# Side-chain changes in a minibinder against NusA

The target, from the bacterial transcription termination/antitermination protein NusA: MVVQAISREAGSRTKIAVYSNDENVDPIGACVGPKGARVAAVVDELKGEKIDIIKYSSDPIQFVAEALSPADVISVQMKEDGKSCTVIVPDDQLSLAIGKEGQNARLAAKLTGFKIDIRPESQGL

The starting binder, a helical chain of 65 residues: PSPRELADLRQAARAIYLLFLAKGISTPEELRRHAREFRRRARTDRQRAIADGREEGLRIWEEEQ

Structure prediction before any mutation:
């Protein structure tokens, strides 16, 4: 399993994009078993942060869709500049896609490198 | 990118590598290979910060094993 990209707001939330077909990974569960004190201290730097594991895709449409997890993405339309996109989500998931204070959308944008304009289905067409 | 953003990325990359090693999700050999390739291909300040963190995580693991 390989980490392809990271976006972080320290103390709050981190998204990591991983490349693997194999995905029963639970990165947030406590590590059981012996490890050194320095390893434990560094891993503890992640405690209190929500960690989103995102499946990396070389297809930018799919990658943006995955990066906005846990929201369900209906569609992604890349804009002509190749740097931004419009994302359509169900009306009842608009708040989830944006996240508290815009955090989910901001982290997804940093993770993927795209500007992301999120629209509800009723207004996006 | 700000120096704070780069430090945060370095810290996350270090912690995530150590977490994957501690949980047995990845082997040291696998992560050494990926860290070397990532460093070789890194071009941006963000990518270099991530490479720094990954290499630091591997050093910490090896020193405590």
């Amino acid at each position: 399993m390989v980490v392809q990209a990271i976006s972080r707001e320290a103390g709050s939330r981190t998204k990591i994009a991983v490349y693997s077909n194999d995905e029963n990974v639970d990165p947030i569960g406590a590590c059981v078993g012996p490890k050194g004190a320095r390893v434990a201290a560094v891993v503890d730097e992640l405690k209190g942060e929500k960690i989103d594991i995102i499946k990396y895709s070389s297809d930018p449409i799919q990658f943006v869709a995955e990066a906005l997890s846990p929201a369900d993405v209906i569609s992604v339309q890349m804009k002509e500049d190749g740097k931004s996109c419009t994302v359509i989500v169900p009306d009842d998931q608009l708040s989830l896609a944006i996240g508290k204070e815009g955090q989910n959308a901001r982290l997804a944008a940093k993770l993927t490198g795209f500007k992301i304009d999120i629209r509800p289905e009723s207004q996006g067409l | 990118p700000s120096p704070r953003e780069l430090a945060d990325l370095r810290q996350a990359a270090r912690a995530i590598y150590l977490l994957f090693l501690a949980k047995g999700i990845s082997t040291p050999e696998e992560l050494r290979r990926h860290a070397r390739e990532f460093r070789r291909r890194a071009r941006t300040d963000r990518q270099r910060a991530i490479a720094d963190g990954r290499e630091e995580g591997l050093r910490i693991w090896e020193e405590e094993q």

The site on NusA takes in strands around Val3, Ile6 and Val18, a loop containing Pro27 and Cys31, and a helix running through Arg38, Val42 and Leu46. All structures and outcomes here are computed; none has been measured.

Each trial alters the parent sequence, meaning the best design so far. The first parent is the starting binder, which cannot be placed on NusA with confidence.

## Trial 1: Ala22Leu

With Ala22Leu in place, the binder is predicted to underperform the parent sequence. The change adds hydrophobic bulk to the first helix, but neither version docks reliably, so contacts cannot explain the decline.

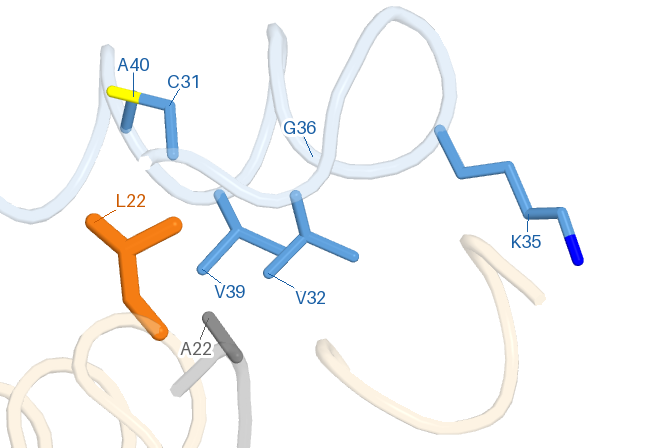
Ala22Leu near NusA Cys31, Lys35 and Val39, with the old side chain gray, the new one orange and target residues blue. Dashes in these pictures mark polar contacts in a single prediction; the text counts only contacts that most of the models share.

## Trial 2: Phe20Leu + Ser26Trp

For Phe20Leu + Ser26Trp, predicted binding is lower. The first helix loses an aromatic ring and the following loop gains one. The placement remains uncertain, leaving no interface to interpret.

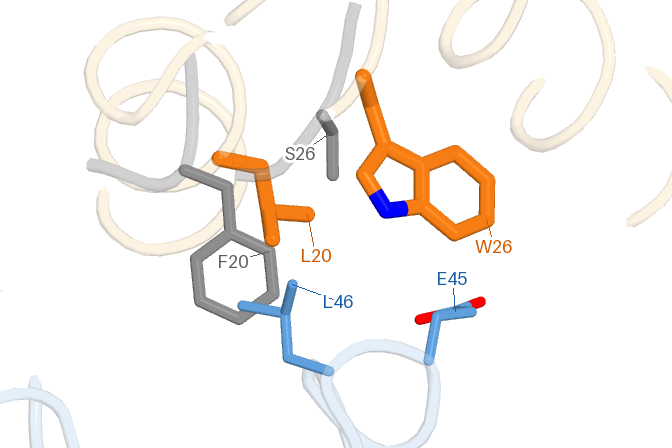
Phe20Leu + Ser26Trp with NusA Glu45 and Leu46, the old binder laid onto the new pose.

## Trial 3: Phe20Trp

For the Phe20Trp variant, computed affinity falls relative to the parent sequence. Tryptophan offers a broader ring and a hydrogen-bond donor, but this change alone yields no dependable binding mode.

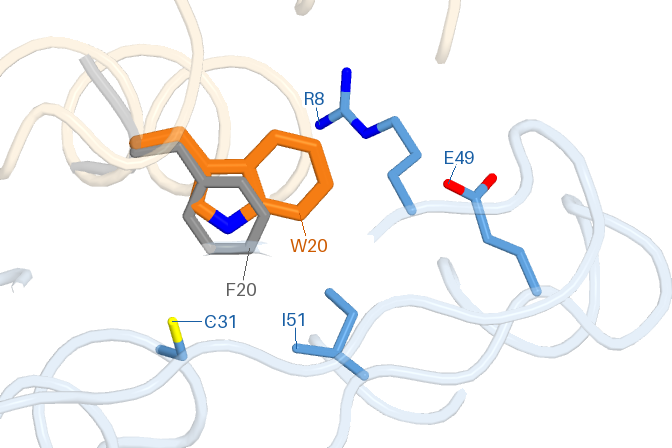
Phe20Trp with NusA Arg8, Cys31, Glu49 and Ile51, the old binder laid onto the new pose.

## Trial 4: Ala13Lys + Ile16Val

Ala13Lys + Ile16Val is a predicted regression from the parent sequence. The first helix gains a positive charge and loses a methyl group. With the complex still undefined, the cause is unclear.

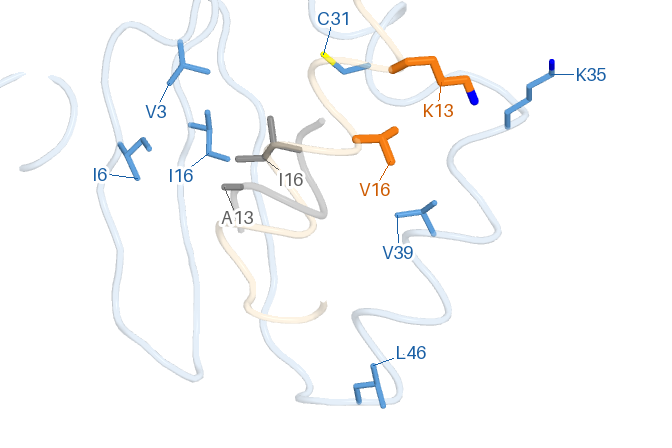
Ala13Lys + Ile16Val near NusA Val3, Ile6, Ile16 and Val39.

## Trial 5: Ala22Asn + Glu64Leu

Carrying Ala22Asn + Glu64Leu, the binder is expected to bind less readily. The first helix gains an amide and the third loses an acid near its end. Again no credible pose emerges, and the starting sequence remains the parent.

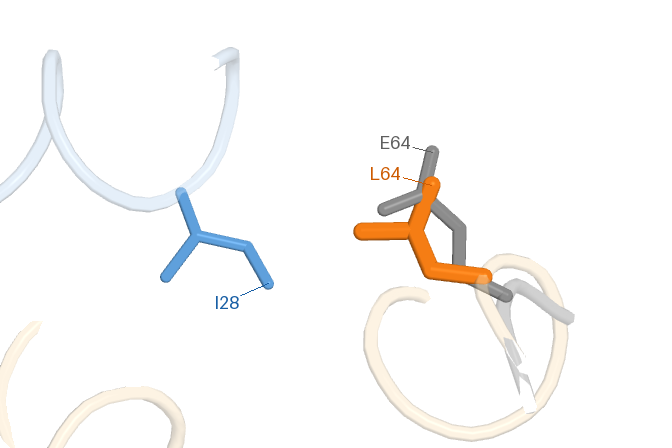
Glu64Leu beside NusA Ile28, the old binder laid onto the new pose.

## Trial 6: Phe20Trp + His34Gln

With Phe20Trp + His34Gln in place, the binder is predicted to outperform the parent sequence by a wide margin. A well-defined complex now appears. Trp20 rests against NusA Met1, Val3, Val18 and Pro27 and hydrogen-bonds to the Pro27 backbone, a natural use of an indole's greasy face and polar NH. Gln34, on the second helix, leans on NusA Val2.

Phe20Trp alone fared worse in trial 3, so Gln34 makes the difference in this background, although it is never tested without a ring at position 20. Both changes are carried forward.

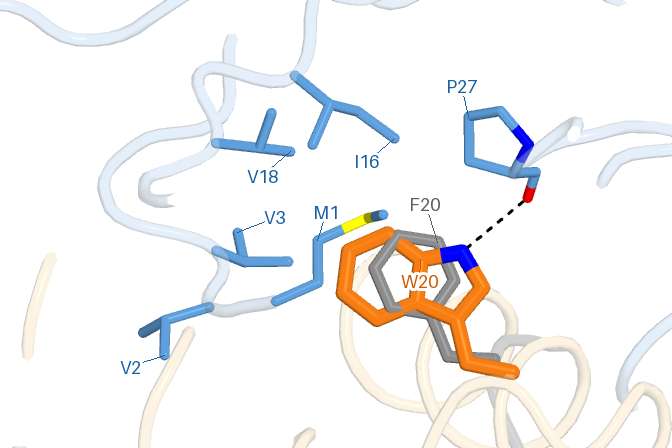
Phe20Trp among NusA Met1, Val3, Val18 and Pro27.

## Trial 7: Ala15Trp + Trp20Tyr

For Ala15Trp + Trp20Tyr, predicted binding is much lower, and the defined pose disappears. In the parent, Ala15 of the first helix sits against NusA Val42 and Leu46, where an indole may not fit. Tyrosine may also be a poor substitute for Trp20 beside NusA Pro27. Either could be responsible.

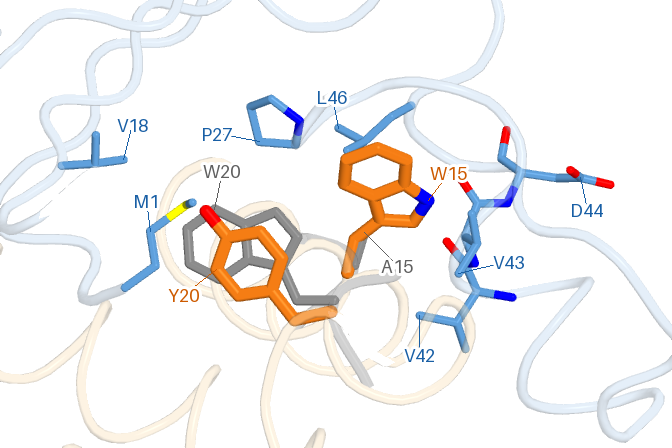
Ala15Trp + Trp20Tyr near NusA Val18, Pro27, Val42 and Leu46, the variant laid onto the earlier design's pose.

## Trial 8: Glu64Ser

For the Glu64Ser variant, computed affinity falls steeply, and docking becomes unreliable. The parent's Glu64 touches NusA Gly36, Arg38 and Val39 and hydrogen-bonds to the backbone of Arg38 and Val39. This looks like a carboxylate capping the exposed NH groups at the start of a helix. Serine is uncharged and probably too short to do the same.

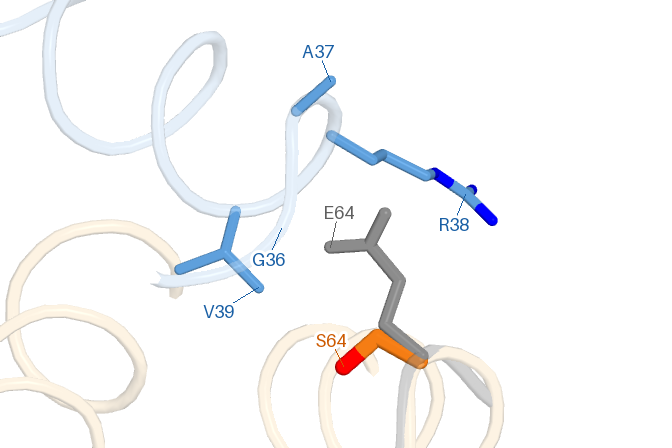
Glu64Ser by NusA Gly36, Ala37, Arg38 and Val39, the variant laid onto the earlier design's pose.

## Trial 9: Asp8Gly

Asp8Gly is a large predicted regression, with no trustworthy pose. In the parent, the backbone of Asp8 hydrogen-bonds to NusA Arg8. Glycine could keep that bond, so the contact does not explain the result. Its flexibility may loosen the first helix, or the negative charge may be missed.

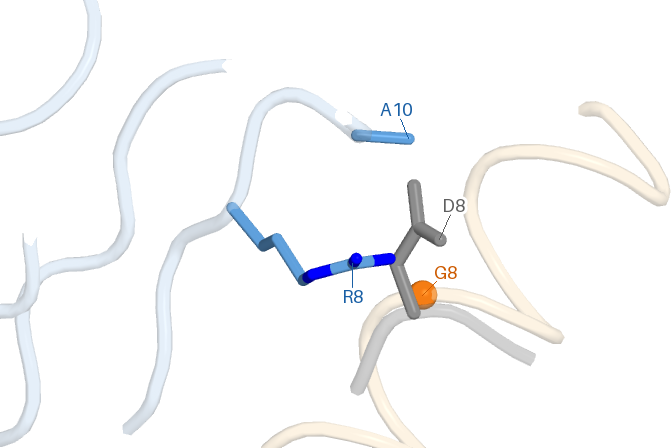
Asp8Gly next to NusA Arg8 and Ala10.

## Trial 10: Leu18Lys + Ile50Leu

Carrying Leu18Lys + Ile50Leu, the binder is expected to bind far less readily and loses its clear placement. In the parent, Leu18 of the first helix covers NusA Val39 and Val42, while Ile50 of the third meets NusA Ala5 and Ile6. Putting a charge against the valines seems the likelier problem, but the changes are not separated.

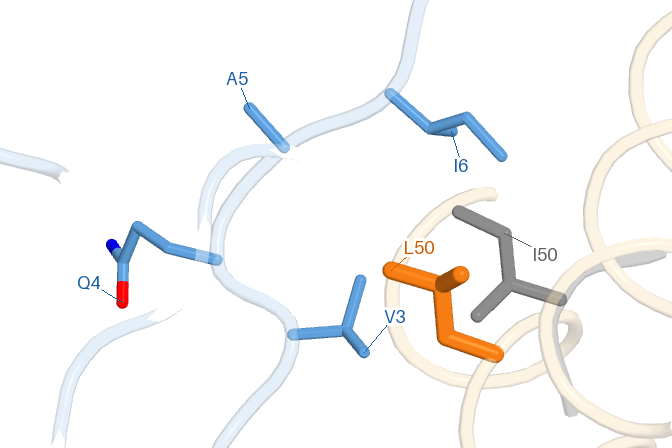
Ile50Leu alongside NusA Val3, Gln4, Ala5 and Ile6.

## Trial 11: Arg54Phe

With Arg54Phe in place, the binder is predicted to outperform the parent sequence substantially. Arg54, on the third helix, only grazed NusA Val2 and Val3, whereas Phe54 settles against Val3. A nonpolar ring plausibly suits this strand surface better than a charged group.

The gain comes despite apparent costs. The binder's Tyr17 loses its packing and hydrogen bond with NusA Val3, its Ala12 leaves NusA Ile6, and its Arg46 approaches the similarly charged NusA Lys110. Phe54 joins Trp20 and Gln34 in the parent sequence.

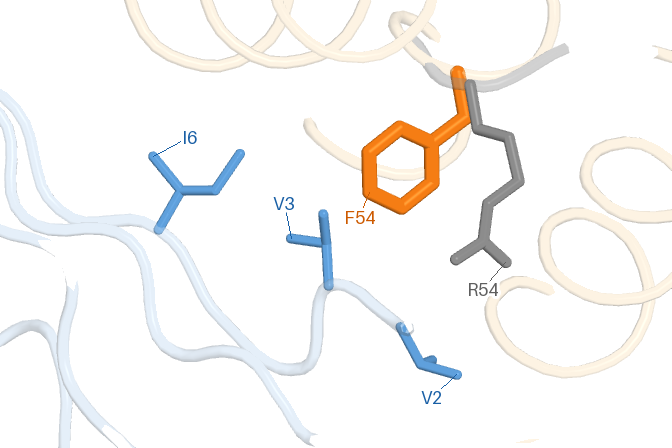
Arg54Phe by NusA Val2, Val3 and Ile6.

## Trial 12: Leu18Trp + Trp20Ile

For Leu18Trp + Trp20Ile, predicted binding is much lower. Ile20 touches only NusA Met1, giving up Val3, Val18 and Pro27 along with the hydrogen bond. Trp18 keeps NusA Val39 and Val42 and reaches Arg38, but the binder's Arg14 and Ala15 come away from Val42, and its Ile60 from Arg38. Too little bulk at position 20 and too much at 18 may both contribute.

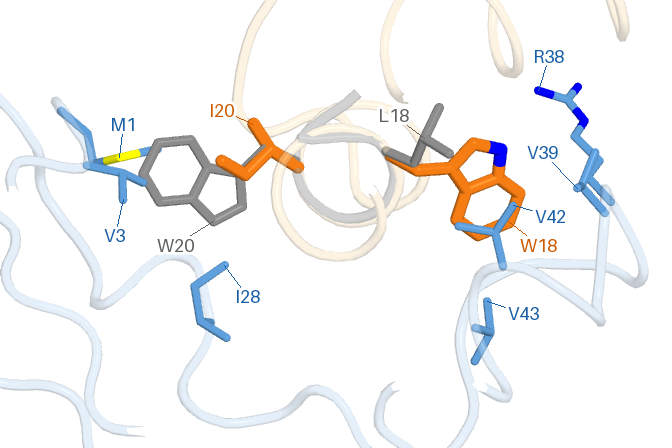
Leu18Trp + Trp20Ile with NusA Met1, Val3, Arg38, Val39 and Val42.

## Trial 13: Leu9Phe + Ile25Gln

For the Leu9Phe + Ile25Gln variant, computed affinity falls sharply, and the binder sits differently. In the parent, Leu9 of the first helix meets NusA Ile6 and Ser7, and Ile25 in the loop meets NusA Val25 and Pro27. Now Phe9 lies against NusA Arg38 and Gln25 against NusA Ile6 and Arg8. Either the larger ring or the polar amide could have upset the earlier fit.

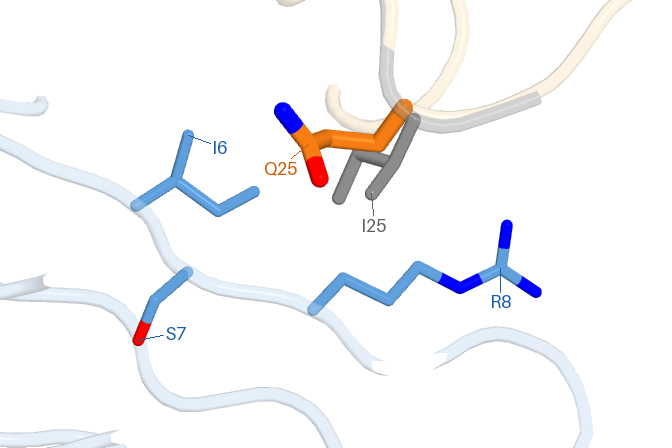
Ile25Gln near NusA Ile6, Ser7 and Arg8, the old binder laid onto the new pose.

## Trial 14: Ala12Asp + Glu64Ser

Ala12Asp + Glu64Ser is a severe predicted regression that leaves the complex undefined. The parent's Ala12, on the first helix, touches NusA Arg8, so an acid there might seem attractive. But Glu64Ser again removes the apparent helix cap and was damaging alone in trial 8, so we learn little about Asp12.

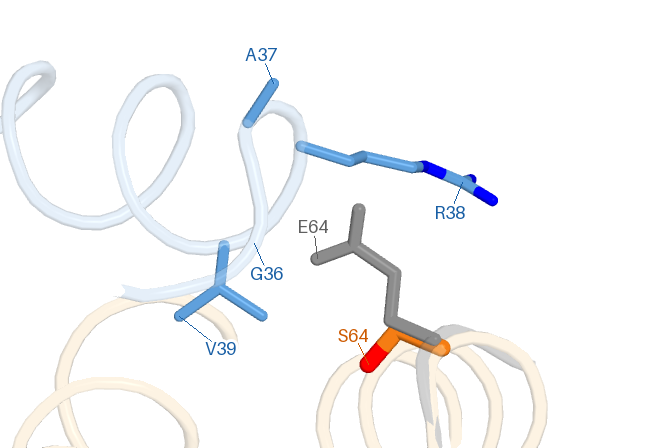
Glu64Ser with NusA Gly36, Arg38 and Val39, the variant laid onto the earlier design's pose.

## Trial 15: Ala15Ser + Ile60Lys

Carrying Ala15Ser + Ile60Lys, the binder is expected to bind much less readily, and its position becomes uncertain. Serine brings a hydroxyl to where Ala15 met NusA Val42 and Leu46. Lysine brings a positive charge to where Ile60, on the third helix, lay along NusA Arg38. Both are plausible mismatches.

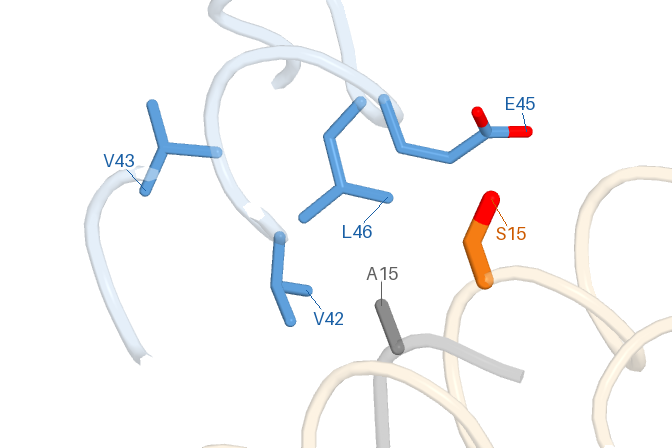
Ala15Ser facing NusA Val42, Val43, Glu45 and Leu46.

## Trial 16: Gln11Ala + Lys23Gly

With Gln11Ala + Lys23Gly in place, the binder is predicted to roughly match the parent sequence, which is retained. Both positions are on the first helix. Ala11 gives up the hydrogen bond to NusA Arg8 and merely brushes Arg8 and Glu45, while Gly23 keeps little of the lysine's contact with NusA Cys31. These interactions appear dispensable.

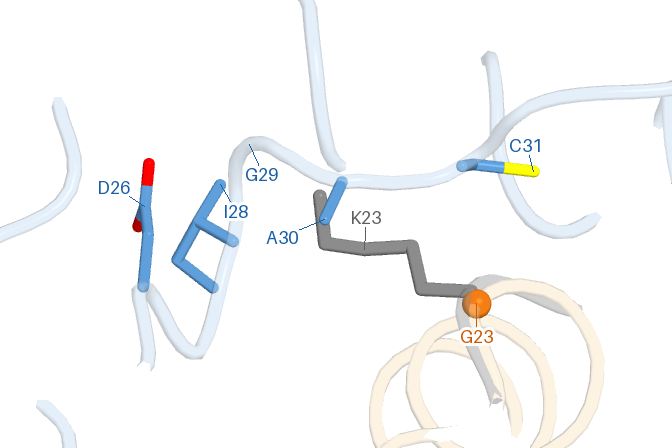
Lys23Gly by NusA Ile28, Gly29, Ala30 and Cys31.

## Trial 17: Leu9Ile + Ile25Val

For Leu9Ile + Ile25Val, predicted binding is about steady, and the parent sequence stays. Ile9 keeps NusA Ile6 but not Ser7, and the binder's Val25 only skims NusA Val25. Elsewhere the binder's Glu5 and Arg46 pack against NusA Lys110 and its Ile50 against NusA Ala5, while its Ala12 leaves NusA Arg8. Unlike the pair in trial 13, these changes keep both positions aliphatic, which may be why they are tolerated.

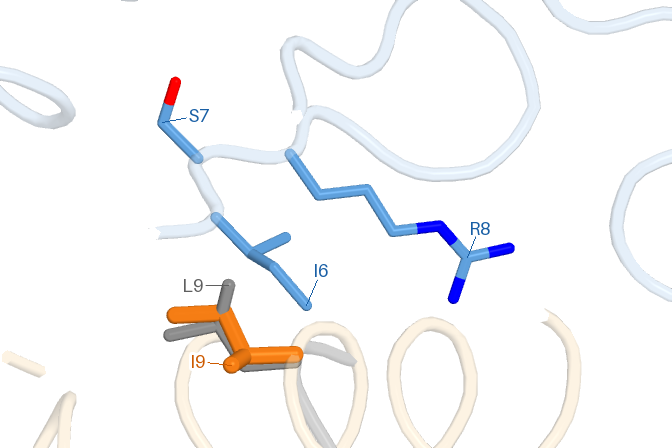
Leu9Ile alongside NusA Ile6, Ser7 and Arg8.

## Trial 18: Trp20Phe + Glu64Gln

For the Trp20Phe + Glu64Gln variant, computed affinity falls a long way. Phe20 still touches NusA Met1, Val3 and Pro27 but loses Val18 and the hydrogen bond. Gln64 stays against NusA Arg38 and Val39 without bonding to their backbone. The binder's Leu19 also leaves NusA Ile28, while its Ile16 and Phe54 reach NusA Ile6. Similar shapes seem insufficient without the indole NH and the carboxylate, though the blame cannot be divided.

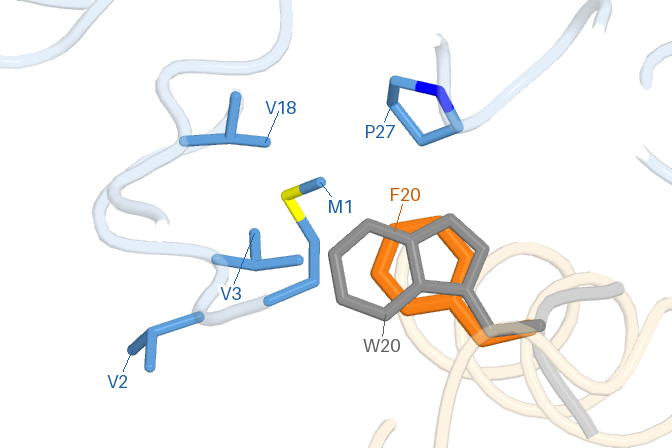
Trp20Phe among NusA Met1, Val3, Val18 and Pro27.

## The final design and what NusA asks of a binder

The best design comes from trial 11 and carries Phe20Trp + His34Gln + Arg54Phe. It has a confidently modelled interface and is predicted to bind far better than the starting binder.

Its sequence: PSPRELADLRQAARAIYLLWLAKGISTPEELRRQAREFRRRARTDRQRAIADGFEEGLRIWEEEQ

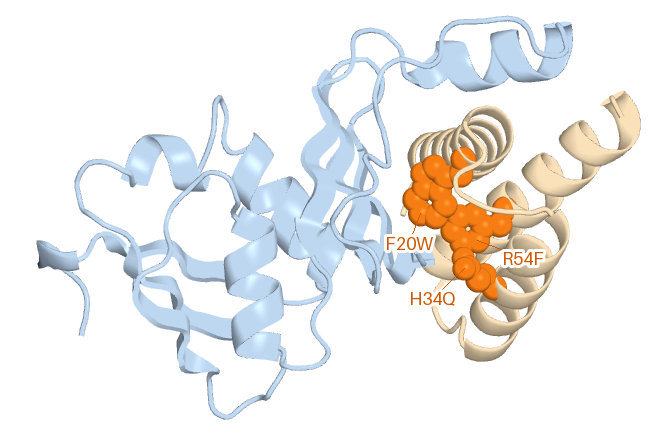
The final complex, with NusA pale blue, the binder pale orange and side chains that differ from the start as orange spheres.

The predictions favor aromatic cover around NusA Val3, supplied by the binder's Phe54 and Trp20, with the indole also bonding to the NusA Pro27 backbone. They favor Gln34 alongside these; in the final model it touches NusA Val2 and hydrogen-bonds to the Met1 backbone.

Along the NusA helix from Val39 to Leu46, they favor a nonpolar binder face, with a small Ala15 and aliphatic Leu18 and Leu19, though this rests on paired changes and, for Leu19, on contacts alone. At the start of that helix they favor Glu64 as a cap. The binder's Glu5, Arg14 and Glu63 form salt bridges with NusA Lys110, Glu45 and Arg38 respectively, but their value is untested.

Binder positions 11 and 23 appear forgiving, and 9 and 25 accept modest aliphatic exchanges. The clearest changes to avoid are glycine at 8 and serine at 64. With less certainty, the predictions also argue against a smaller side chain at 20, bulky or polar groups at 15 and 18, and a positive charge at 60 facing NusA Arg38.